Engineer: One threonine on a strand of the target touches three light-chain side chains at once. The target is a bacterial MaoC-like domain-containing protein, with this sequence: MSLHTERFFEDYALGETGGGRSRTVDQSDVNTFAGLTMDFHPAHVDREFAQERFGGRLVHGVLTFGLVVGLTVEYNPRAVAYGYERVRFPGPVMAGDTITATSVVTELTEHRRPGIGLVTKRYTGVNQRAETVLSCLHILAVDRRD

The binder is an antibody Fv, starting as: VH: QVQLQESGAEVMKPGASVKISCKATGYGQTSGETEWMKQRPGGGLEYIGEIIPWQGVTYYNEKFKGKATFTADTSSNTAYMQLSSLTSEDSAVYYCARDNHILDYWGQGTTLTVSS VL: DIELTQSPATLSVTPGDSVSLSCRASQSIGVNLHWYQQKSHEPPRLLIKYASMLQSGIPSRFSGSGSGTDFTLSINSVETEDFGMYFCGQDKEDPWTFGGGTKLEIK

Backbone model:
């Protein structure tokens, strides 16, 4: 079965759910992300500083955000990210936490540019204790069928 | 499973202040967000605002700015709401709740009576 | 602020009846609308999220429908435990707001 699913704007439904995949974030992921992004804040990479301030090394907020997007992505060749809005981190993520990501289609709107519709999804990331650690809107620009 | 326990009922005089607590118990709930709501007699619910303790961030509905003040003690996993300059209009049941925007965990409510 | 108008204010029914409760938003909110039940002397309880998604542990006789501005909570074959208040709430934008409620009472 192909991992790519061709979907046009008209194929999306309000209330449609997605995701449900999980991933544990380890310190090796955090160190790799720090090296990639140049964000070496001691909260992420200095065990002694992070333990004293936060009770453990924090995962970068943007790493959590990227993981939630990746854990909910559908490989739709007709879709591109239009934007993200209201990215919030209601709780922290520590190295060793497992994140489960889900999405709900909350709005379907036409775009001024012909041939495009906007699909808005509410993304939610939760940890292994059912605490919300990421909330945002993901807005996809999706080809219309005609 | 998260449980939210609020402080007990209060009877206060006009002009006083009161502090309502909301203690969370359950796995790992040491720094999570807390939402606050007011319910007047007759059943209407109003959103007061929220606190995200680990970031030190608060949001207040404009109607409650200057009336409500949120604080939290992360070591005890307890959020607080202080209501100041009490009037009879503040008589209501006050709820804390959790989970960002869908409010699937609620405290038992704190009844506040302001009488002269 | 987005205003939510619930109707009817009171609905009197006999157990076993099927009922529908209405919530109308002052502007489109997509499916950013949630339904809560509140029995006497209890806090609200989430029944339905995102207009139609039944919350875990809620009986299947409850269902929700609608999008945009018009939303409906339906109860198929009302049971005696269902009497109480029902509220809709929106989280499309701040401040979050609630409807005035519908009281479901025994006829």
């Amino acid at each position: 079965m192909s991992l790519h699913t061709e979907r046009f704007f008209e194929d999306y439904a309000l209330g449609e759910t997605g995701g449900g995949r999980s991933r544990t974030v380890d310190q090796s992921d955090v160190n790799t992300f720090a090296g990639l992004t140049m964000d070496f804040h001691p909260a992420h990479v200095d065990r002694e500083f992070a333990q004293e301030r936060f009770g453990g090394r924090l995962v970068h907020g943007v790493l959590t955000f990227g993981l939630v997007v990746g854990l909910t992505v559908e490989y739709n060749p007709r879709a591109v990210a239009y934007g993200y809005e209201r990215v919030r981190f209601p709780g922290p993520v520590m190295a060793g936490d497992t994140i489960t990501a889900t999405s709900v289609v909350t709005e379907l709107t036409e775009h001024r540019r012909p041939g495009i519709g906007l699909v808005t999804k509410r993304y939610t990331g939760v940890n292994q204790r059912a605490e919300t650690v990421l909330s945002c809107l993901h807005i996809l620009a999706v080809d219309r069928r005609d | 499973q998260v449980q939210l326990q609020e402080s007990g009922a209060e009877v206060m005089k006009p002009g006083a202040s009161v502090k309502i607590s909301c203690k969370a118990t359950g796995y790992g709930q040491t720094s999570g967000e807390t939402e606050w709501m007011k319910q007047r007699p007759g059943g209407g619910l109003e959103y007061i605002g929220e606190i995200i303790p680990w970031q030190g961030v608060t949001y207040y509905n404009e109607k409650f700015k200057g009336k409500a003040t949120f604080t939290a003690d992360t070591s005890s996993n307890t959020a607080y709401m202080q209501l100041s300059s009490l009037t009879s209009e503040d008589s209501a049941v006050y709820y804390c709740a959790r989970d960002n925007h869908i409010l699937d965990y609620w405290g038992q409510g704190t009844t506040l009576t302001v009488s002269s | 602020d987005i205003e939510l108008t619930q109707s009817p204010a009171t609905l009197s029914v006999t157990p076993g009846d099927s009922v529908s409760l209405s919530c109308r938003a002052s502007q489109s909110i997509g499916v950013n609308l949630h339904w809560y039940q509140q029995k006497s002397h209890e806090p609200p309880r989430l029944l339905i999220k995102y207009a139609s998604m039944l919350q875990s542990g809620i009986p299947s006789r409850f269902s929700g429908s609608g999008s945009g501005t018009d939303f409906t909570l339906s109860i198929n074959s009302v049971e005696t435990e269902d009497f109480g208040m029902y509220f809709c709430g929106q989280d499309k934008e701040d401040p979050w707001t609630f409807g005035g409620g519908t009281k479901l009472e025994i006829k």

Analyst: That is Thr106. Numbering runs sequentially along each chain, with H: marking heavy-chain residues, L: light-chain residues and no prefix the target's. Every structure and outcome here comes from computation, not an assay.

Engineer: I need a binder at least as good as the starting design. Does L:Val31 to Gln clear that bar?

Analyst: No, it is predicted to fall far short. In CDR-L1, the valine rests against Leu14 and Thr106 and shares a backbone-to-backbone hydrogen bond with Thr106. The mutant has no reliable pose to inspect, but a longer, polar side chain plausibly suits this greasy contact poorly.

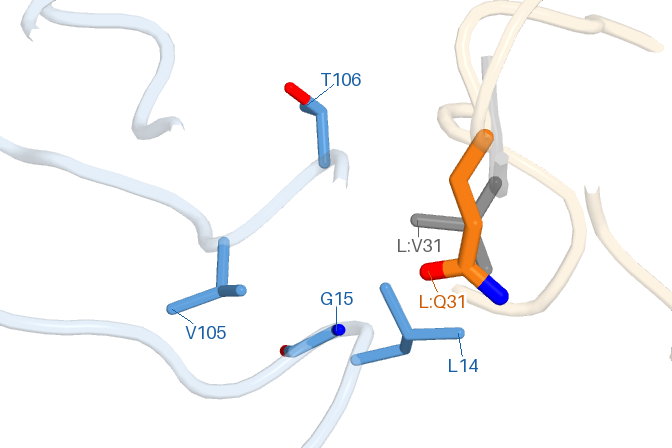
L:Val31 to Gln near Leu14 and Thr106, with the old side chain gray, the new one orange and target residues blue. Only one of the repeated predictions is pictured each time, with dashes for its possible hydrogen bonds; the text follows the consensus of the predictions, so the two can differ.

Engineer: Is L:Val31 to Ile harmful or helpful?

Analyst: Helpful, by the prediction, and it becomes the running best. Isoleucine keeps both packing partners and the backbone bond, while L:Met53 shifts from Thr17 to Gly15. It branches close to the backbone as valine does, so its extra carbon probably fills the same space more fully.

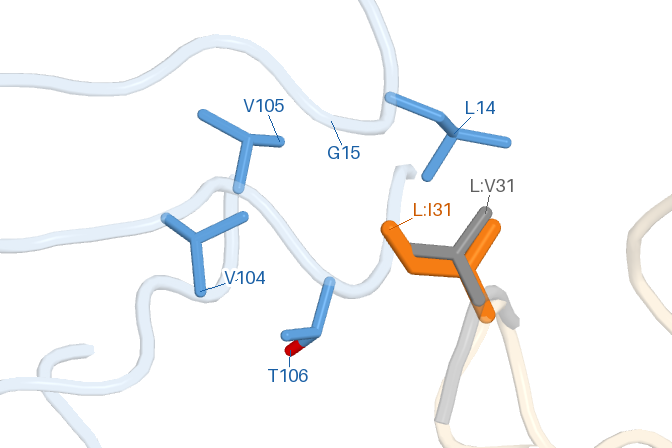
L:Val31 to Ile, with Leu14, Gly15, Val104 and Thr106.

Engineer: How should L:Gly30 to Arg rank against the running best?

Analyst: Far below it in predicted binding. This CDR-L1 glycine only grazes Thr106 and Glu107. Arginine might seem a good partner for the glutamate, yet no dependable pose emerges. Perhaps there is no room, or the loop needs glycine's backbone freedom.

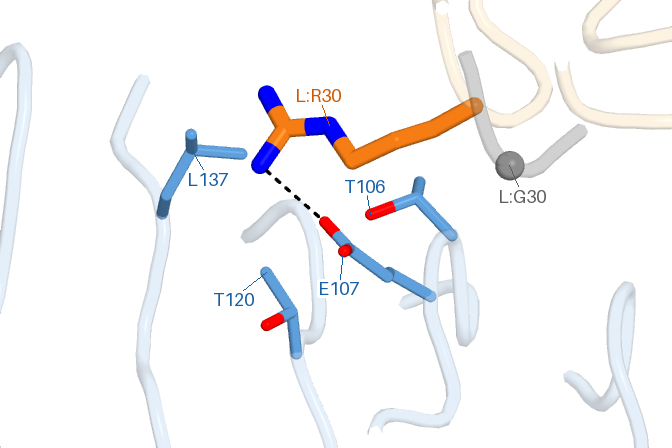
L:Gly30 to Arg, with Thr106, Glu107, Thr120 and Leu137.

Engineer: Would H:Thr30 to Ala hurt how this binder sticks?

Analyst: No, the prediction shows no real effect. The threonine, in CDR-H1, hydrogen-bonds to Glu131 through its backbone. Alanine hardly reaches that residue, and H:Gln29 loses its own backbone bond there. These loop-to-loop bonds seem dispensable, perhaps because water can replace them.

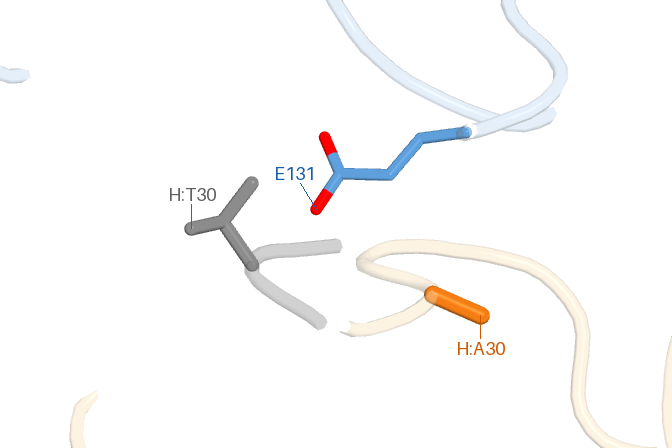
H:Thr30 to Ala beside Glu131, with the old binder laid onto the new pose.

Engineer: Does H:Gly28 to Phe at least equal the running best?

Analyst: Yes, it is expected to match it, so the glycine stays. Glycine here in CDR-H1 skims Arg129 and Glu131, whereas phenylalanine lies against Arg129. Aromatic rings often pair well with arginine, but this added contact brings no evident benefit.

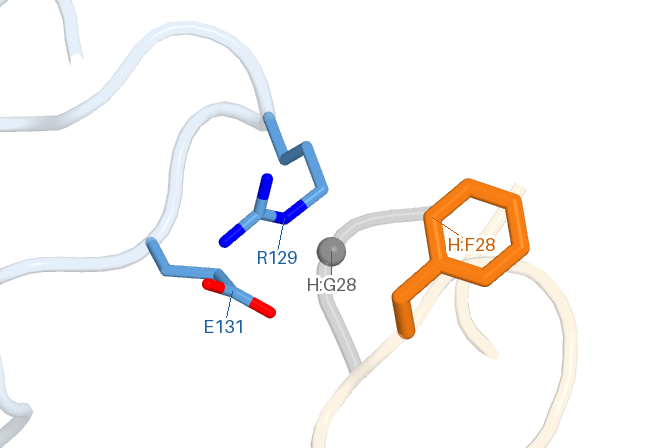
H:Gly28 to Phe beside Arg129 and Glu131, with the old binder laid onto the new pose.

Engineer: Is L:Asp94 to Ala harmful or helpful?

Analyst: Helpful, the prediction says, and it joins L:Ile31 in the running best. The CDR-L3 aspartate only brushes Arg86, and alanine has no lasting target contact. L:Trp96 now packs against Arg86, while H:Gln29 loses its backbone bond to Glu131, H:Glu33 its packing on Pro90 and L:Met53 its packing on Val104. Removing a charge without a firm partner may let the loop settle, though the contacts give no clear explanation.

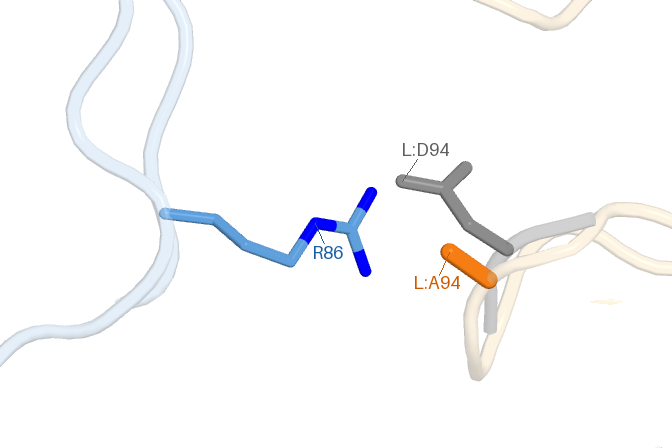
L:Asp94 to Ala, with Arg86.

Engineer: Where does H:Asn100 to Asp rank against this new running best?

Analyst: Level with it in the prediction, so it is not kept. The CDR-H3 asparagine hydrogen-bonds to Arg88 and Ser135, and through its backbone to Arg122. Aspartate retains the serine and backbone bonds and forms salt bridges with both arginines, while L:Trp96 comes off Arg86. The cost of stripping water from a charge may cancel the attraction.

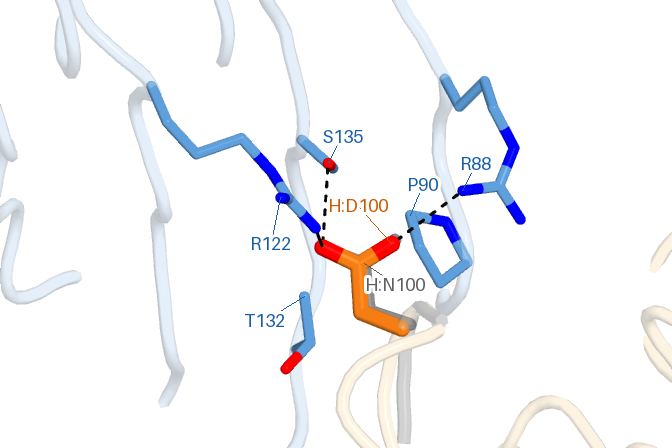
H:Asn100 to Asp, with Arg88, Arg122 and Ser135.

Engineer: Would L:Lys92 to Tyr hurt binding?

Analyst: No, the predicted binding is about the same. This CDR-L3 lysine lies against Glu107 and forms a salt bridge with it. Tyrosine packs there too, offers a hydrogen bond instead and preserves the backbone bond to Arg86. A neutral partner apparently serves Glu107 as well as a charged one.

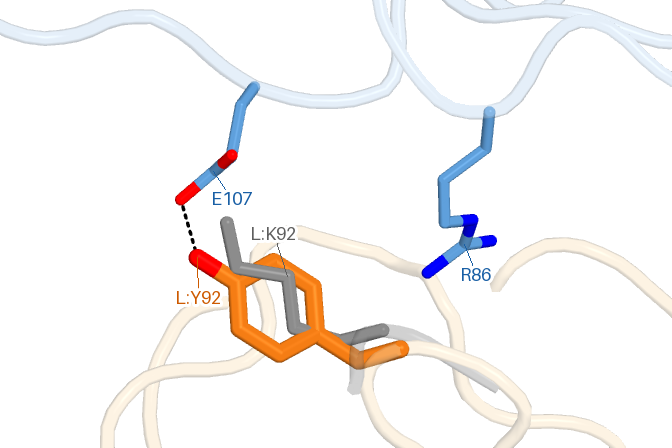
L:Lys92 to Tyr, with Arg86 and Glu107.

Engineer: Does H:Ser31 to Ala hold up against the running best?

Analyst: Yes, it is predicted to match it. The CDR-H1 serine sits against Glu131, while alanine makes only a glancing contact with Gly91. Neither the hydroxyl nor that packing appears to contribute much.

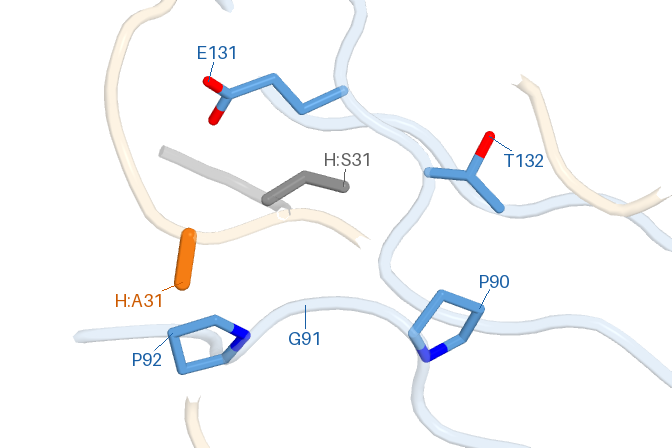
H:Ser31 to Ala, with Pro90, Gly91 and Glu131.

Engineer: Is L:Tyr50 to Lys harmful or helpful?

Analyst: Very harmful, according to the prediction. The CDR-L2 tyrosine covers Val104 and Thr106, and the lysine mutant cannot be placed with confidence. A flexible, charged chain is probably a poor substitute for a flat ring on this uncharged patch, and nearby Arg122 could repel it.

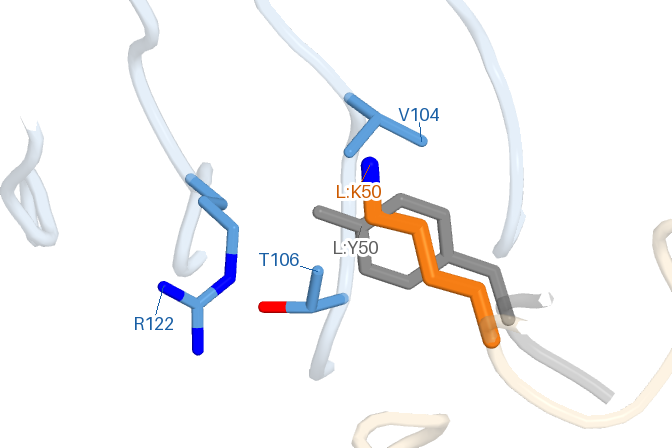
L:Tyr50 to Lys, with Val104, Thr106 and Arg122.

Engineer: How should H:Gly28 to Arg be ranked?

Analyst: Level with the running best in predicted binding. Where glycine hardly meets the target, arginine puts a positive charge close to Arg129. H:Tyr27 loses its hold on Gln128 and Arg129, L:Trp96 leaves Arg86, and L:Met53 regains Val104. With both phenylalanine and arginine tolerated, this position likely has room to adjust.

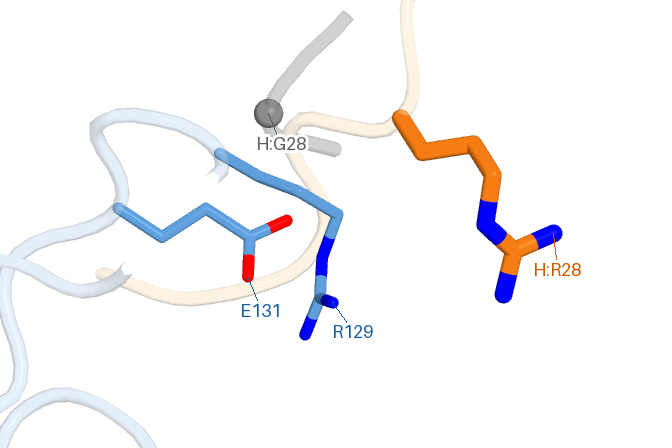
H:Gly28 to Arg, with Arg129 and Glu131.

Engineer: Would L:Tyr50 to His hurt how the binder sticks?

Analyst: No, little change is expected. The smaller ring keeps tyrosine's contact with Val104 but gives up Thr106, and H:Ile102 gains packing against Arg122. Set beside the lysine mutant, this suggests that a flat ring matters more here than the tyrosine hydroxyl.

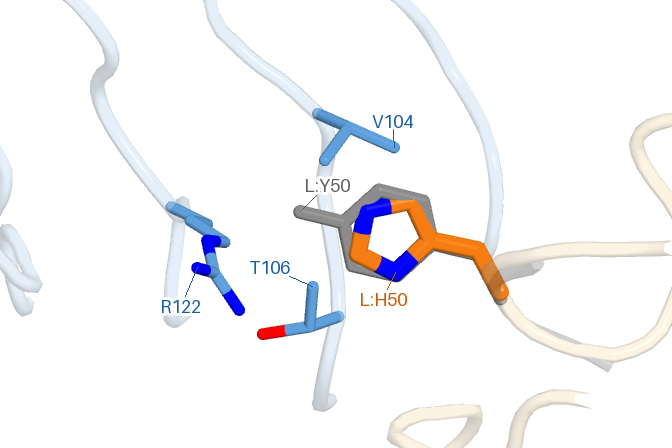
L:Tyr50 to His, with Val104, Thr106 and Arg122.

Engineer: Is H:Tyr27 to Trp at least as good as the running best?

Analyst: Yes, the two are predicted to be about equal. The CDR-H1 tyrosine bonds to the backbone of Gln128 and rests on Arg129 and Ala130, whereas tryptophan merely grazes Glu131. H:Thr30 also loses a hydrogen bond to Glu131, and H:Asn100 gains packing on Thr132. Shedding so much without penalty suggests this loop is a secondary support.

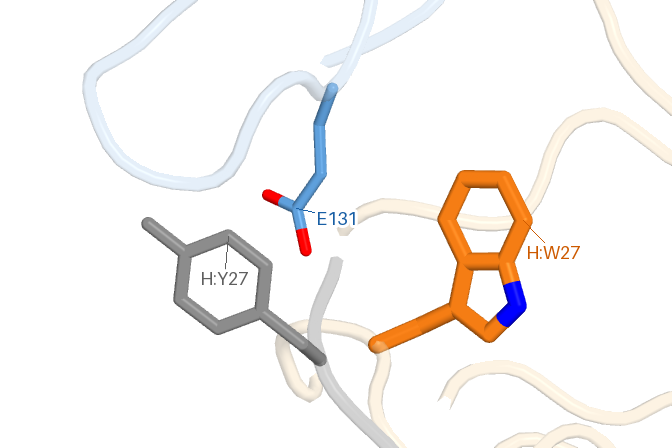
H:Tyr27 to Trp beside Glu131, with the old binder laid onto the new pose.

Engineer: Is H:Gln29 to Ser harmful or helpful?

Analyst: Neither, going by the prediction. Both residues make only faint contact with Glu131, so shortening this CDR-H1 side chain removes little. H:Ser31 picks up a hydrogen bond to Glu131 without apparent benefit.

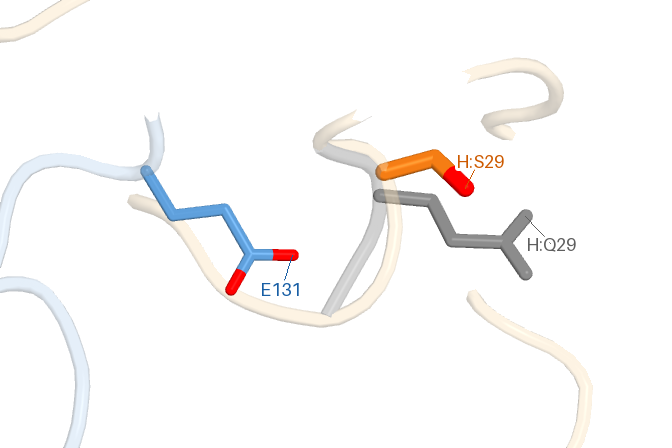
H:Gln29 to Ser, with Glu131.

Engineer: How does L:Ile31 to Met rank against the running best?

Analyst: Below it in predicted binding. Methionine keeps the contacts with Leu14 and Thr106, including the backbone bond. Elsewhere, L:Met53 leaves Gly15, L:Trp96 leaves Arg86 and H:Asn100 gains Thr132. The local contacts do not explain the drop, but an unbranched, flexible side chain may brace this backbone pairing less well.

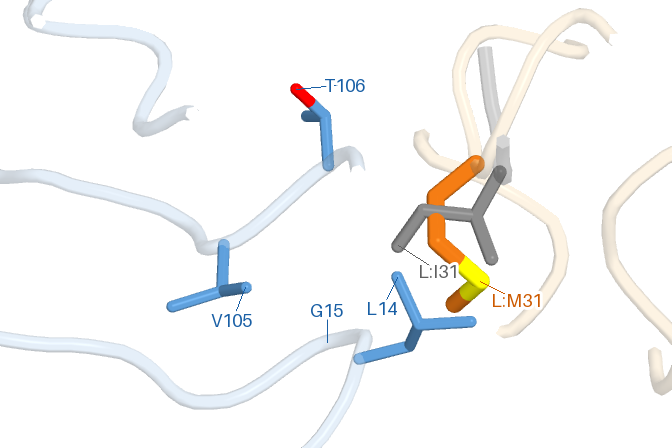
L:Ile31 to Met, with Leu14, Gly15 and Thr106.

Engineer: Would L:Ile31 to Trp hurt binding?

Analyst: Yes, it is predicted to hurt badly. Isoleucine nestles against Leu14 and Thr106, while the tryptophan mutant yields no trustworthy pose. Its double ring is probably too bulky. Taken together, the replacements here point to shape mattering as well as hydrophobicity.

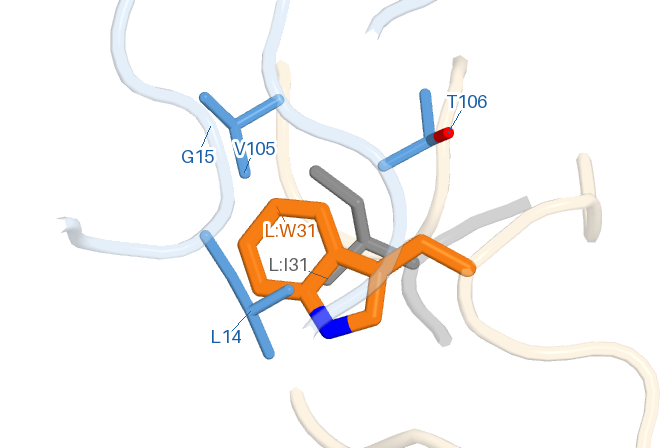
L:Ile31 to Trp, with Leu14, Gly15 and Thr106.

Engineer: Which design is best overall?

Analyst: The one carrying L:Val31 to Ile and L:Asp94 to Ala. Its predicted binding is far better than the start's, and its interface is modelled with confidence. Its sequence is: VH: QVQLQESGAEVMKPGASVKISCKATGYGQTSGETEWMKQRPGGGLEYIGEIIPWQGVTYYNEKFKGKATFTADTSSNTAYMQLSSLTSEDSAVYYCARDNHILDYWGQGTTLTVSS VL: DIELTQSPATLSVTPGDSVSLSCRASQSIGINLHWYQQKSHEPPRLLIKYASMLQSGIPSRFSGSGSGTDFTLSINSVETEDFGMYFCGQDKEAPWTFGGGTKLEIK

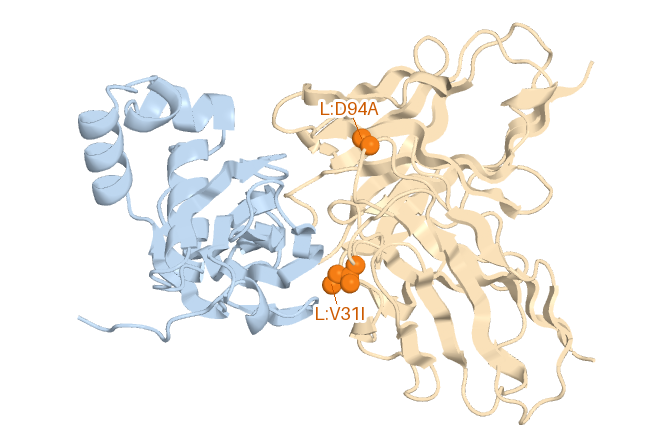
The whole final complex, with the target pale blue, the binder pale orange and the side chains that differ from the start as orange spheres.

Engineer: So what does this target want from a binder?

Analyst: The predictions favor a close light-chain fit over Leu14, Val104 and Thr106. That means a compact, branched hydrophobic residue at L:31, preferably isoleucine, glycine rather than arginine at L:30, and a ring such as tyrosine or histidine at L:50. They also prefer alanine to aspartate at L:94.

The polar contacts allow more choice. Asparagine or aspartate at H:100 serves Arg88, Arg122 and Ser135, and lysine or tyrosine at L:92 serves Glu107. The modelled interface also has H:Glu33 and H:Glu50 pairing with Arg88, L:Asp91 pairing with Arg122, and H:Trp54 packing on Leu58, Gly91 and Pro92 while bonding to the backbone of Phe89 and Pro90. Those positions are not varied, so their importance is untested.

Positions H:27 to H:31 accept every replacement tried, with no predicted gain. What the predictions warn against is a long, polar or bulky side chain at L:31, arginine at L:30 and lysine at L:50, all beside Thr106.